Antibody Fv designs against a Caudoviricetes coil containing protein

The target is a coil containing protein from unclassified Caudoviricetes: MKQFIEWLKWSVYRIQVAKEMHIRFSGTWSFYECWSYAICFQCSYESMVQAGDKPIAVDDVEEEISCWND

The starting Fv, numbered sequentially along each chain, is: VH: QVQLVQSGAEVKKPGASVKVSCKASGYTSNKFVIHWVRQAPGQGLEWMGRIFNPVGIIKYAPRLQDRVTMTRDTSTSTVYMELSSLRSEDTAVYYCARLGYSKMDYWGQGTTVTVSS VL: DVVMTQSPLSLPVTLGQPASISCKSSQSLLNEYGYNLLNWFQQRPGQSPRRLIYEASNRDSGVPDRFSGSGSGTDFTLKISRVEAEDVGVYYCMQYLYETYTFGQGTRLEIK

Every structure and binding outcome described here is predicted by computation, and none is measured.

Design 1, H:Phe52→Ile + H:Asn53→Asp, is a poorer predicted binder than the starting baseline (H: and L: mark the antibody's heavy and light chains; target residues have no prefix). In the baseline, H:Phe52 rests against Trp29 and Glu33, while H:Asn53 makes no stable contact. The variant cannot be placed reliably on the target, so its contacts offer no explanation.

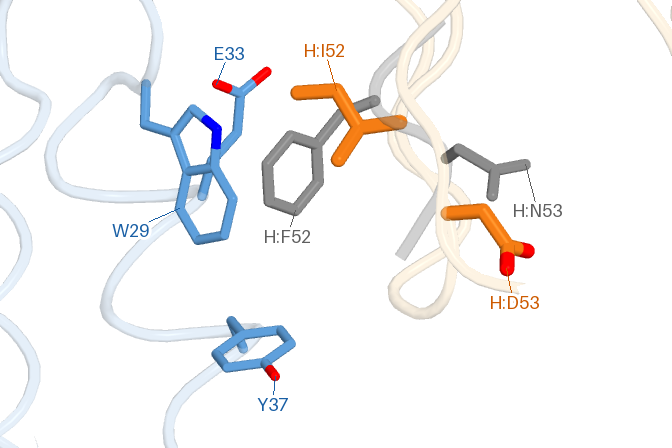
H:Phe52→Ile + H:Asn53→Asp overlaid on the baseline pose, with old side chains gray, new ones orange and target Trp29, Glu33 and Tyr37 blue. Only one of the repeated predictions is pictured each time, with dashes for its possible hydrogen bonds; the text follows the consensus of the predictions, so the two can differ.

Design 2, H:Arg50→Tyr + H:Ile57→Met, is a far poorer predicted binder. H:Arg50 originally forms a salt bridge with Glu33 and a hydrogen bond to the Thr28 backbone, and H:Ile57 lies against Tyr32 and Glu33. The new pose is uncertain, but losing the positive charge opposite Glu33 is a plausible cost.

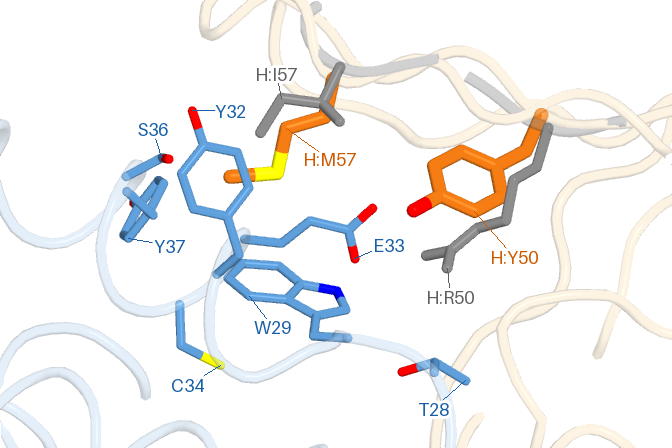
H:Arg50→Tyr + H:Ile57→Met overlaid on the baseline pose near Thr28, Tyr32 and Glu33.

H:Phe52→Ile + L:Asn31→Asp + L:Tyr101→His makes design 3 a poorer predicted binder. The replacements alter the ring beside Trp29 and Glu33, the amide bonded to Ser26 and a tyrosine grazing Thr28, respectively. No dependable pose emerges, and their effects cannot be separated.

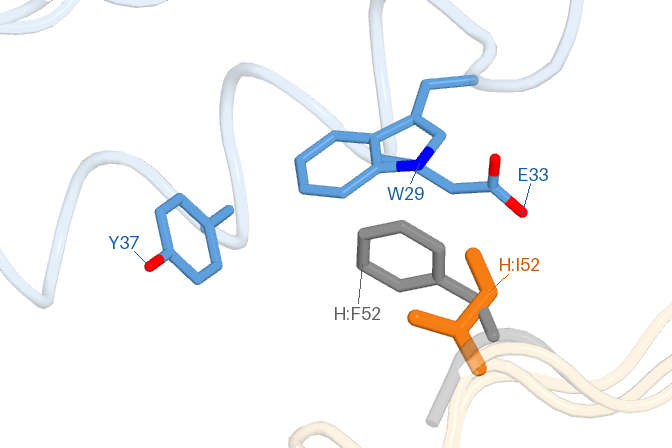
H:Phe52→Ile overlaid on the baseline pose near Trp29, Glu33 and Tyr37.

With H:Arg50→Ser + H:Tyr101→Trp, design 4 is also a poorer predicted binder. Serine cannot form the Glu33 salt bridge, and tryptophan adds bulk where H:Tyr101 meets Phe25, Trp68 and Asp70. Either could matter, but the modelled complex is too uncertain to tell.

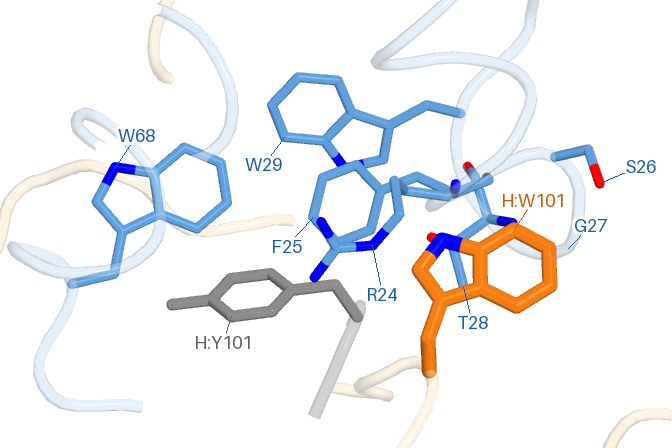
H:Tyr101→Trp overlaid on the baseline pose near Phe25, Trp29 and Trp68.

Design 5, H:Gly100→Asp + L:Asn58→Lys, is a better predicted binder and becomes the baseline. H:Gly100 only brushes Thr28, and the aspartate brushes both Thr28 and Trp29. Neither L:Asn58 nor its replacement engages the target consistently. These marginal contacts do not explain the gain.

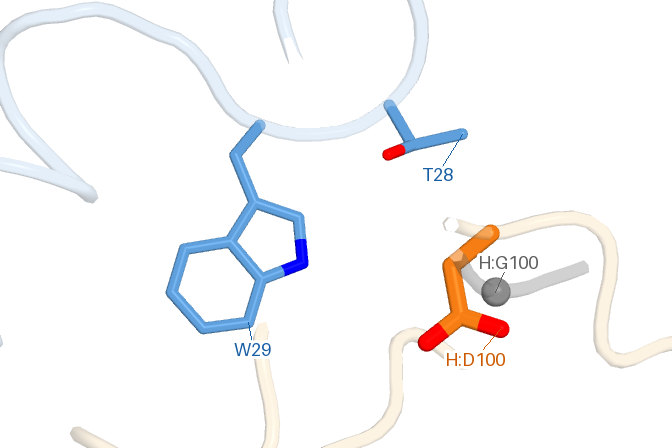
H:Gly100→Asp beside Thr28 and Trp29.

H:Thr28→Ala + L:Tyr35→Lys yields a better predicted binder, design 6, which is carried forward. H:Ala28 sits against Trp68, whereas the threonine had no stable partner. L:Lys35 trades the tyrosine's glancing contacts with Ile23 and Ser26 for a hydrogen bond to the Ile23 backbone, an interaction suited to its flexible, amine-tipped side chain. Elsewhere, H:Tyr27 reaches Cys67 and Trp68 and H:Lys31 bonds to Tyr37, although the H:Arg98 salt bridge to Asp70 is lost. Either replacement may account for the improvement.

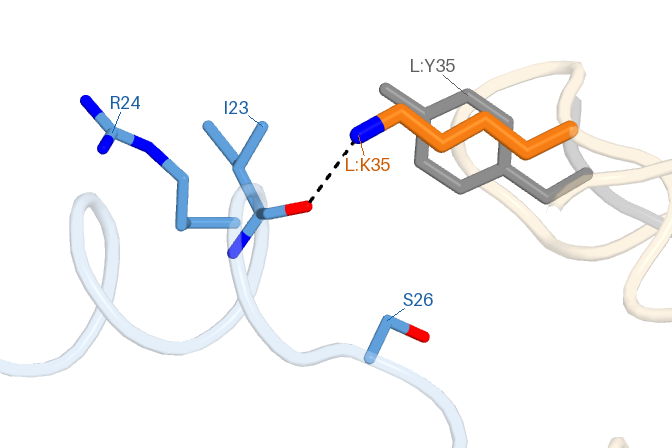
L:Tyr35→Lys beside Ile23, Arg24 and Ser26.

Design 7, H:Pro54→Asn + H:Tyr101→Phe + L:Asn31→Val, is a far poorer predicted binder. In the current baseline, H:Pro54 lies against Tyr37, while H:Tyr101 and L:Asn31 hydrogen-bond to Asn69 and Ser26. Phenylalanine and valine lack those polar groups, and asparagine lacks proline's nonpolar ring. All three changes may contribute, though no reliable pose confirms this.

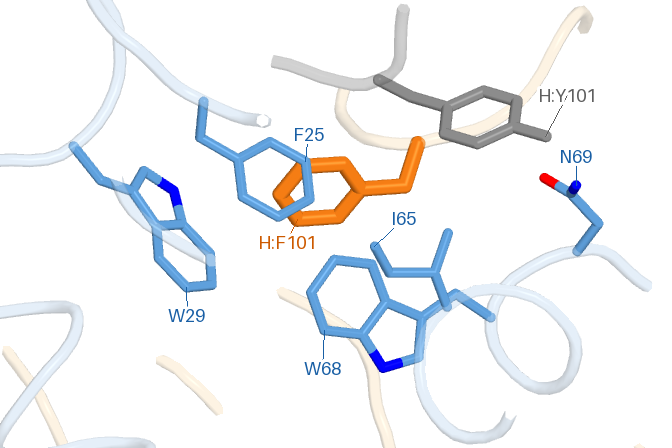
H:Tyr101→Phe near Phe25, Trp68 and Asn69.

In design 8, L:Leu37→Gln + L:Tyr101→Pro gives a poorer predicted binder. The glutamine hydrogen-bonds to the Gly27 backbone, where leucine only grazed Ser26 and Gly27. Proline, however, gives up the tyrosine's own bond to that backbone, and L:Tyr96 leaves Thr28. The new bond thus appears merely to replace an old one while other contacts erode.

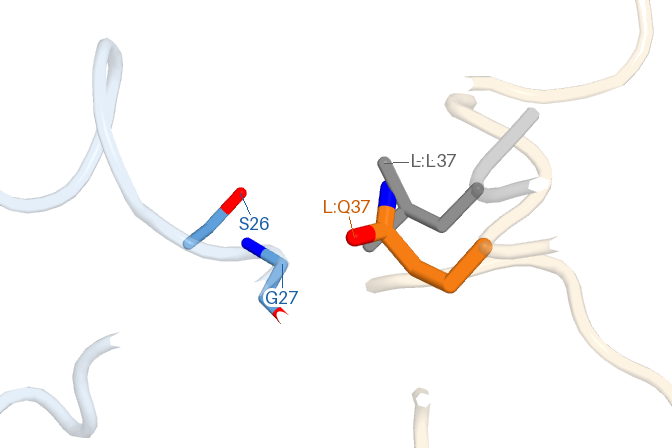
L:Leu37→Gln beside Ser26 and Gly27.

Design 9, H:Lys31→Arg + H:Phe52→Ile + H:Asn53→Ile, is a far better predicted binder and becomes the baseline. H:Arg31 keeps the lysine's salt bridge to Glu64 but not its contacts with Tyr37 and Trp68. H:Ile52 retains Trp29 and Glu33 and adds Tyr37, while H:Ile53, like the asparagine, has no stable partner. Nearby, H:Phe32 gains Phe25, H:Val2 meets Asn69, and H:Tyr27 forms a backbone-to-backbone hydrogen bond with Asp70, suggesting that the heavy chain settles differently on the target's aromatic surface. Because H:Ile52 also occurs in designs 1 and 3, any benefit from it probably depends on the accompanying residues.

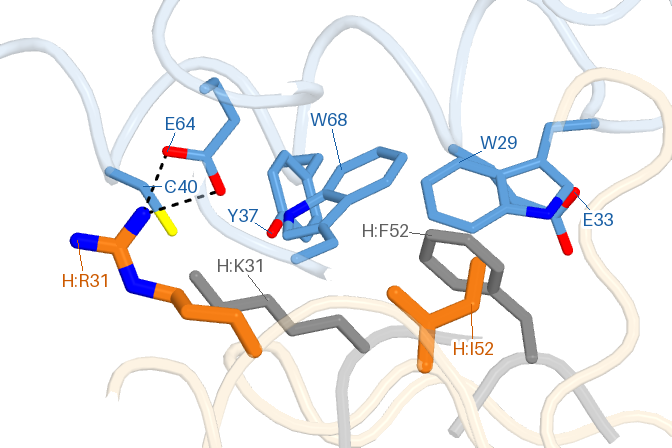
H:Lys31→Arg + H:Phe52→Ile among Trp29, Glu33, Tyr37, Glu64 and Trp68.

H:Phe32→Tyr + H:Lys103→Gly + L:Asn31→Asp makes design 10 a far poorer predicted binder. H:Phe32 nestles among Phe25, Trp29 and Trp68, with its backbone bonded to Tyr37, but tyrosine holds none of these contacts. Its hydroxyl may be hard to accommodate in this aromatic cluster. Glycine also removes the lysine's packing against Ile65, while L:Asp31 still bonds to Ser26, whose backbone the asparagine engaged.

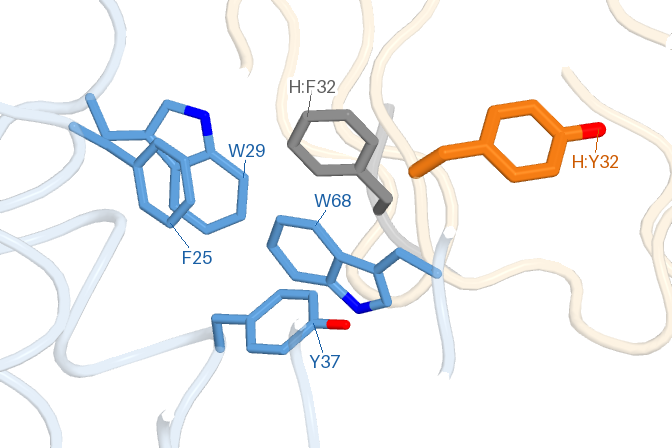
H:Phe32→Tyr with Phe25, Trp29, Tyr37 and Trp68.

Design 11, H:Pro54→Ala + H:Leu99→Ile, is a poorer predicted binder. Proline covers Tyr37 and Cys40, whereas the smaller alanine reaches only Tyr37. Neither H:Leu99 nor isoleucine makes a lasting contact. The reduced packing may matter, as may the accompanying separation of H:Phe32 from Phe25.

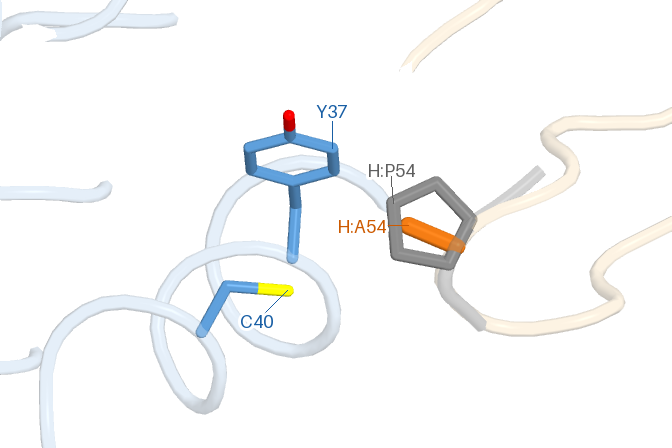
H:Pro54→Ala beside Tyr37 and Cys40.

Combining H:Phe32→Tyr + H:Ser102→Glu in design 12 produces a much poorer predicted binder. Glutamate creates a salt bridge to Arg24 where serine had no partner, but tyrosine again disengages from the aromatic cluster, and the H:Tyr27 backbone bond to Asp70 disappears. The added charge pair apparently cannot compensate.

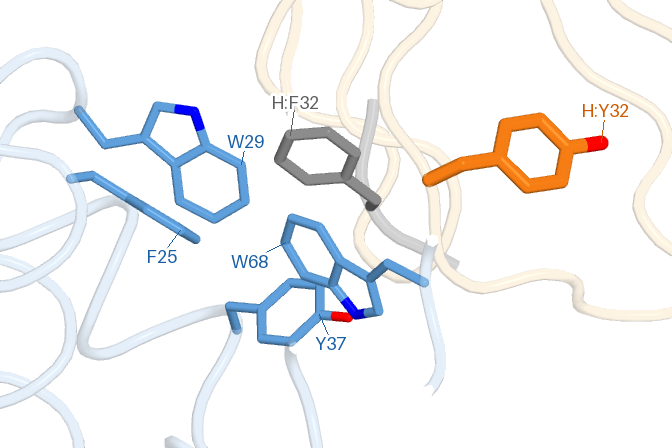
H:Phe32→Tyr near Phe25, Trp29, Tyr37 and Trp68.

Design 13, H:Phe32→Val + H:Pro54→Leu, is a far poorer predicted binder. Leucine preserves the proline's contacts with Tyr37 and Cys40, whereas valine loses those of the phenylalanine. Valine is therefore the likelier cause, probably being too short to span Phe25, Trp29 and Trp68.

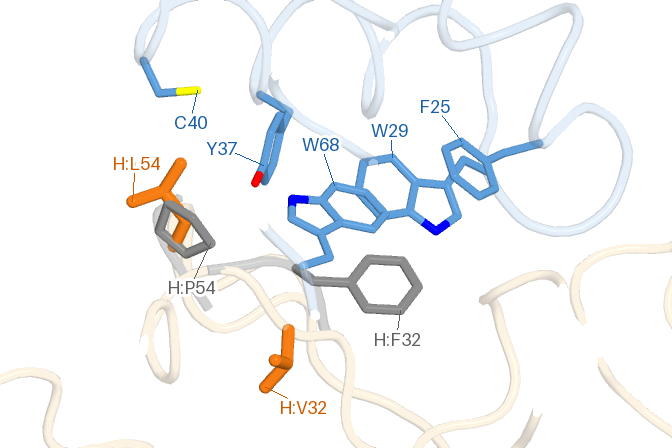
H:Phe32→Val + H:Pro54→Leu with Phe25, Trp29, Tyr37, Cys40 and Trp68.

With H:Ile52→Leu + H:Val55→Ile + H:Lys103→Tyr, design 14 is a much poorer predicted binder. H:Ile55 adds Glu33 to the valine's Ser36 contact, and H:Tyr103 adds Asn69 to the lysine's Ile65 contact. However, H:Leu52 keeps only Trp29 and Glu33, losing Tyr37, and H:Phe32 parts from Phe25 and Trp29. Altered branching and extra bulk may displace the central aromatic packing.

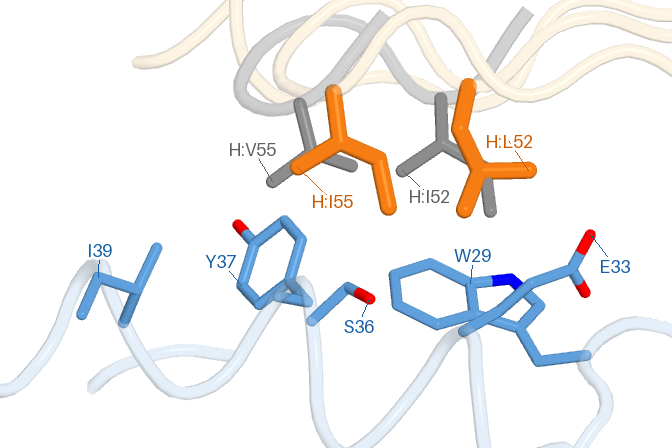
H:Ile52→Leu + H:Val55→Ile near Trp29, Glu33, Ser36 and Tyr37.

Design 15 carries H:Phe32→Leu + H:Arg50→Tyr and is a far poorer predicted binder. Leucine fails to hold the aromatic cluster, suggesting that hydrophobicity without a flat ring is insufficient. H:Tyr50 touches and hydrogen-bonds to Glu33, but as a neutral residue it cannot reproduce the arginine's salt bridge.

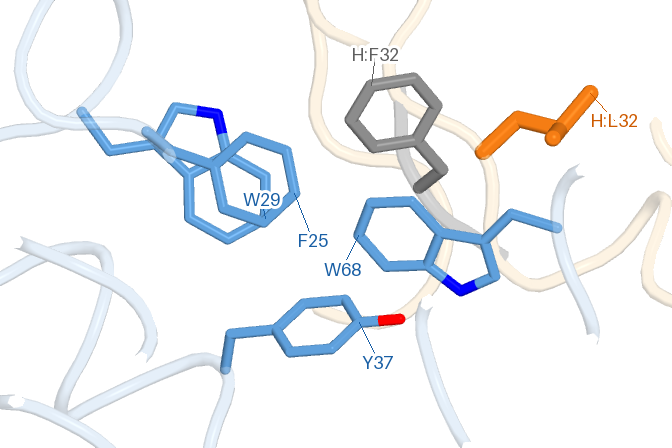
H:Phe32→Leu with Phe25, Trp29, Tyr37 and Trp68.

In design 16, H:Lys103→Asp + L:Asn31→Asp gives a far poorer predicted binder. H:Asp103 loses the lysine's contact with Ile65 and only skims Asn69, while L:Asp31 maintains a hydrogen bond to Ser26. Lost packing may contribute, as may bringing more negative charge toward an acidic target.

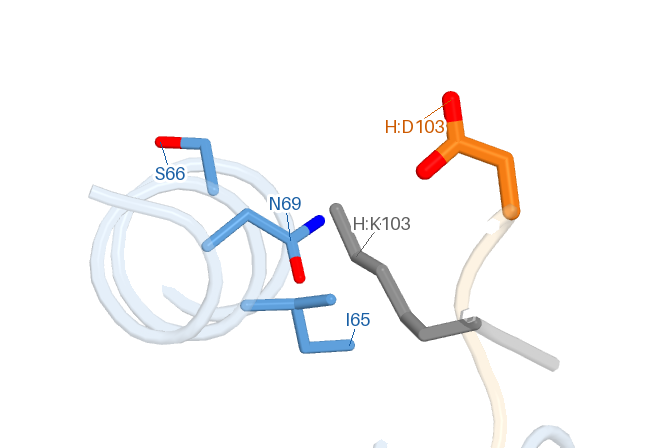
H:Lys103→Asp near Ile65, Ser66 and Asn69.

Design 17, H:Phe32→Tyr + H:Lys103→Val, is a poorer predicted binder. In place of the phenylalanine's extensive packing, tyrosine merely grazes Tyr37 and Trp68. Valine meets Asn69 instead of Ile65, and either change could underlie the decline.

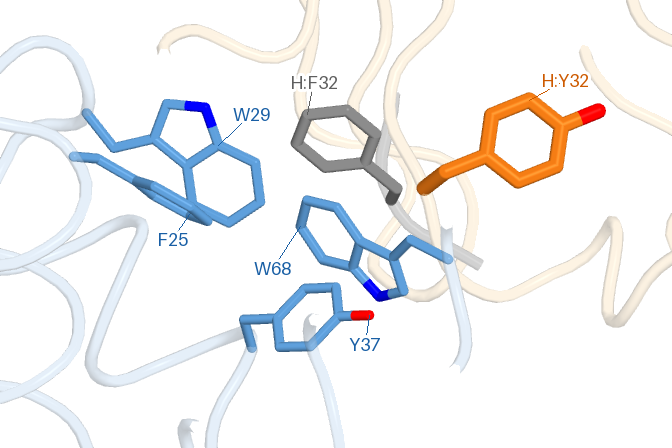
H:Phe32→Tyr beside Phe25, Trp29, Tyr37 and Trp68.

The best overall is design 9, a far better predicted binder than the starting Fv, with a confidently modelled interface. It carries H:Thr28→Ala + H:Lys31→Arg + H:Phe52→Ile + H:Asn53→Ile + H:Gly100→Asp + L:Tyr35→Lys + L:Asn58→Lys.

Its sequence is: VH: QVQLVQSGAEVKKPGASVKVSCKASGYASNRFVIHWVRQAPGQGLEWMGRIIIPVGIIKYAPRLQDRVTMTRDTSTSTVYMELSSLRSEDTAVYYCARLDYSKMDYWGQGTTVTVSS VL: DVVMTQSPLSLPVTLGQPASISCKSSQSLLNEYGKNLLNWFQQRPGQSPRRLIYEASKRDSGVPDRFSGSGSGTDFTLKISRVEAEDVGVYYCMQYLYETYTFGQGTRLEIK

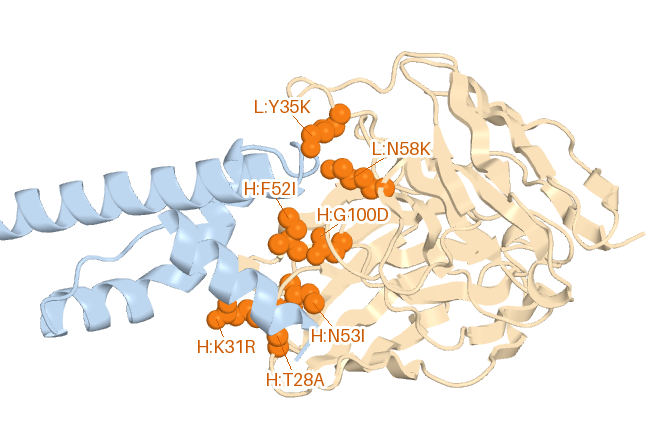
The final complex, with the target pale blue, the binder pale orange and side chains that differ from the start shown as orange spheres.

The predictions favor a binder that fits H:Phe32 among Phe25, Trp29 and Trp68, supported by compact nonpolar residues: H:Ala28 against Trp68, H:Ile52 against Trp29 and Tyr37, and H:Pro54 against Tyr37 and Cys40. Around this core they favor positive charges at H:Arg31 and H:Arg50, opposite Glu64 and Glu33, the long H:Lys103 side chain along Ile65, and the H:Tyr27 backbone bond to Asp70. The light chain contributes a neutral hydrogen-bonding residue, L:Asn31, at Ser26 and an aromatic one, L:Tyr33, across His22, Ile23 and Ser26.

Since every design combines replacements, preferences at single positions remain inferences. The predictions argue against tyrosine or aliphatic residues in place of H:Phe32, against removing the positive charge of H:Arg50 or H:Lys103, and against replacing H:Pro54 or L:Asn31. They also disfavor new peripheral contacts gained at the expense of the aromatic core.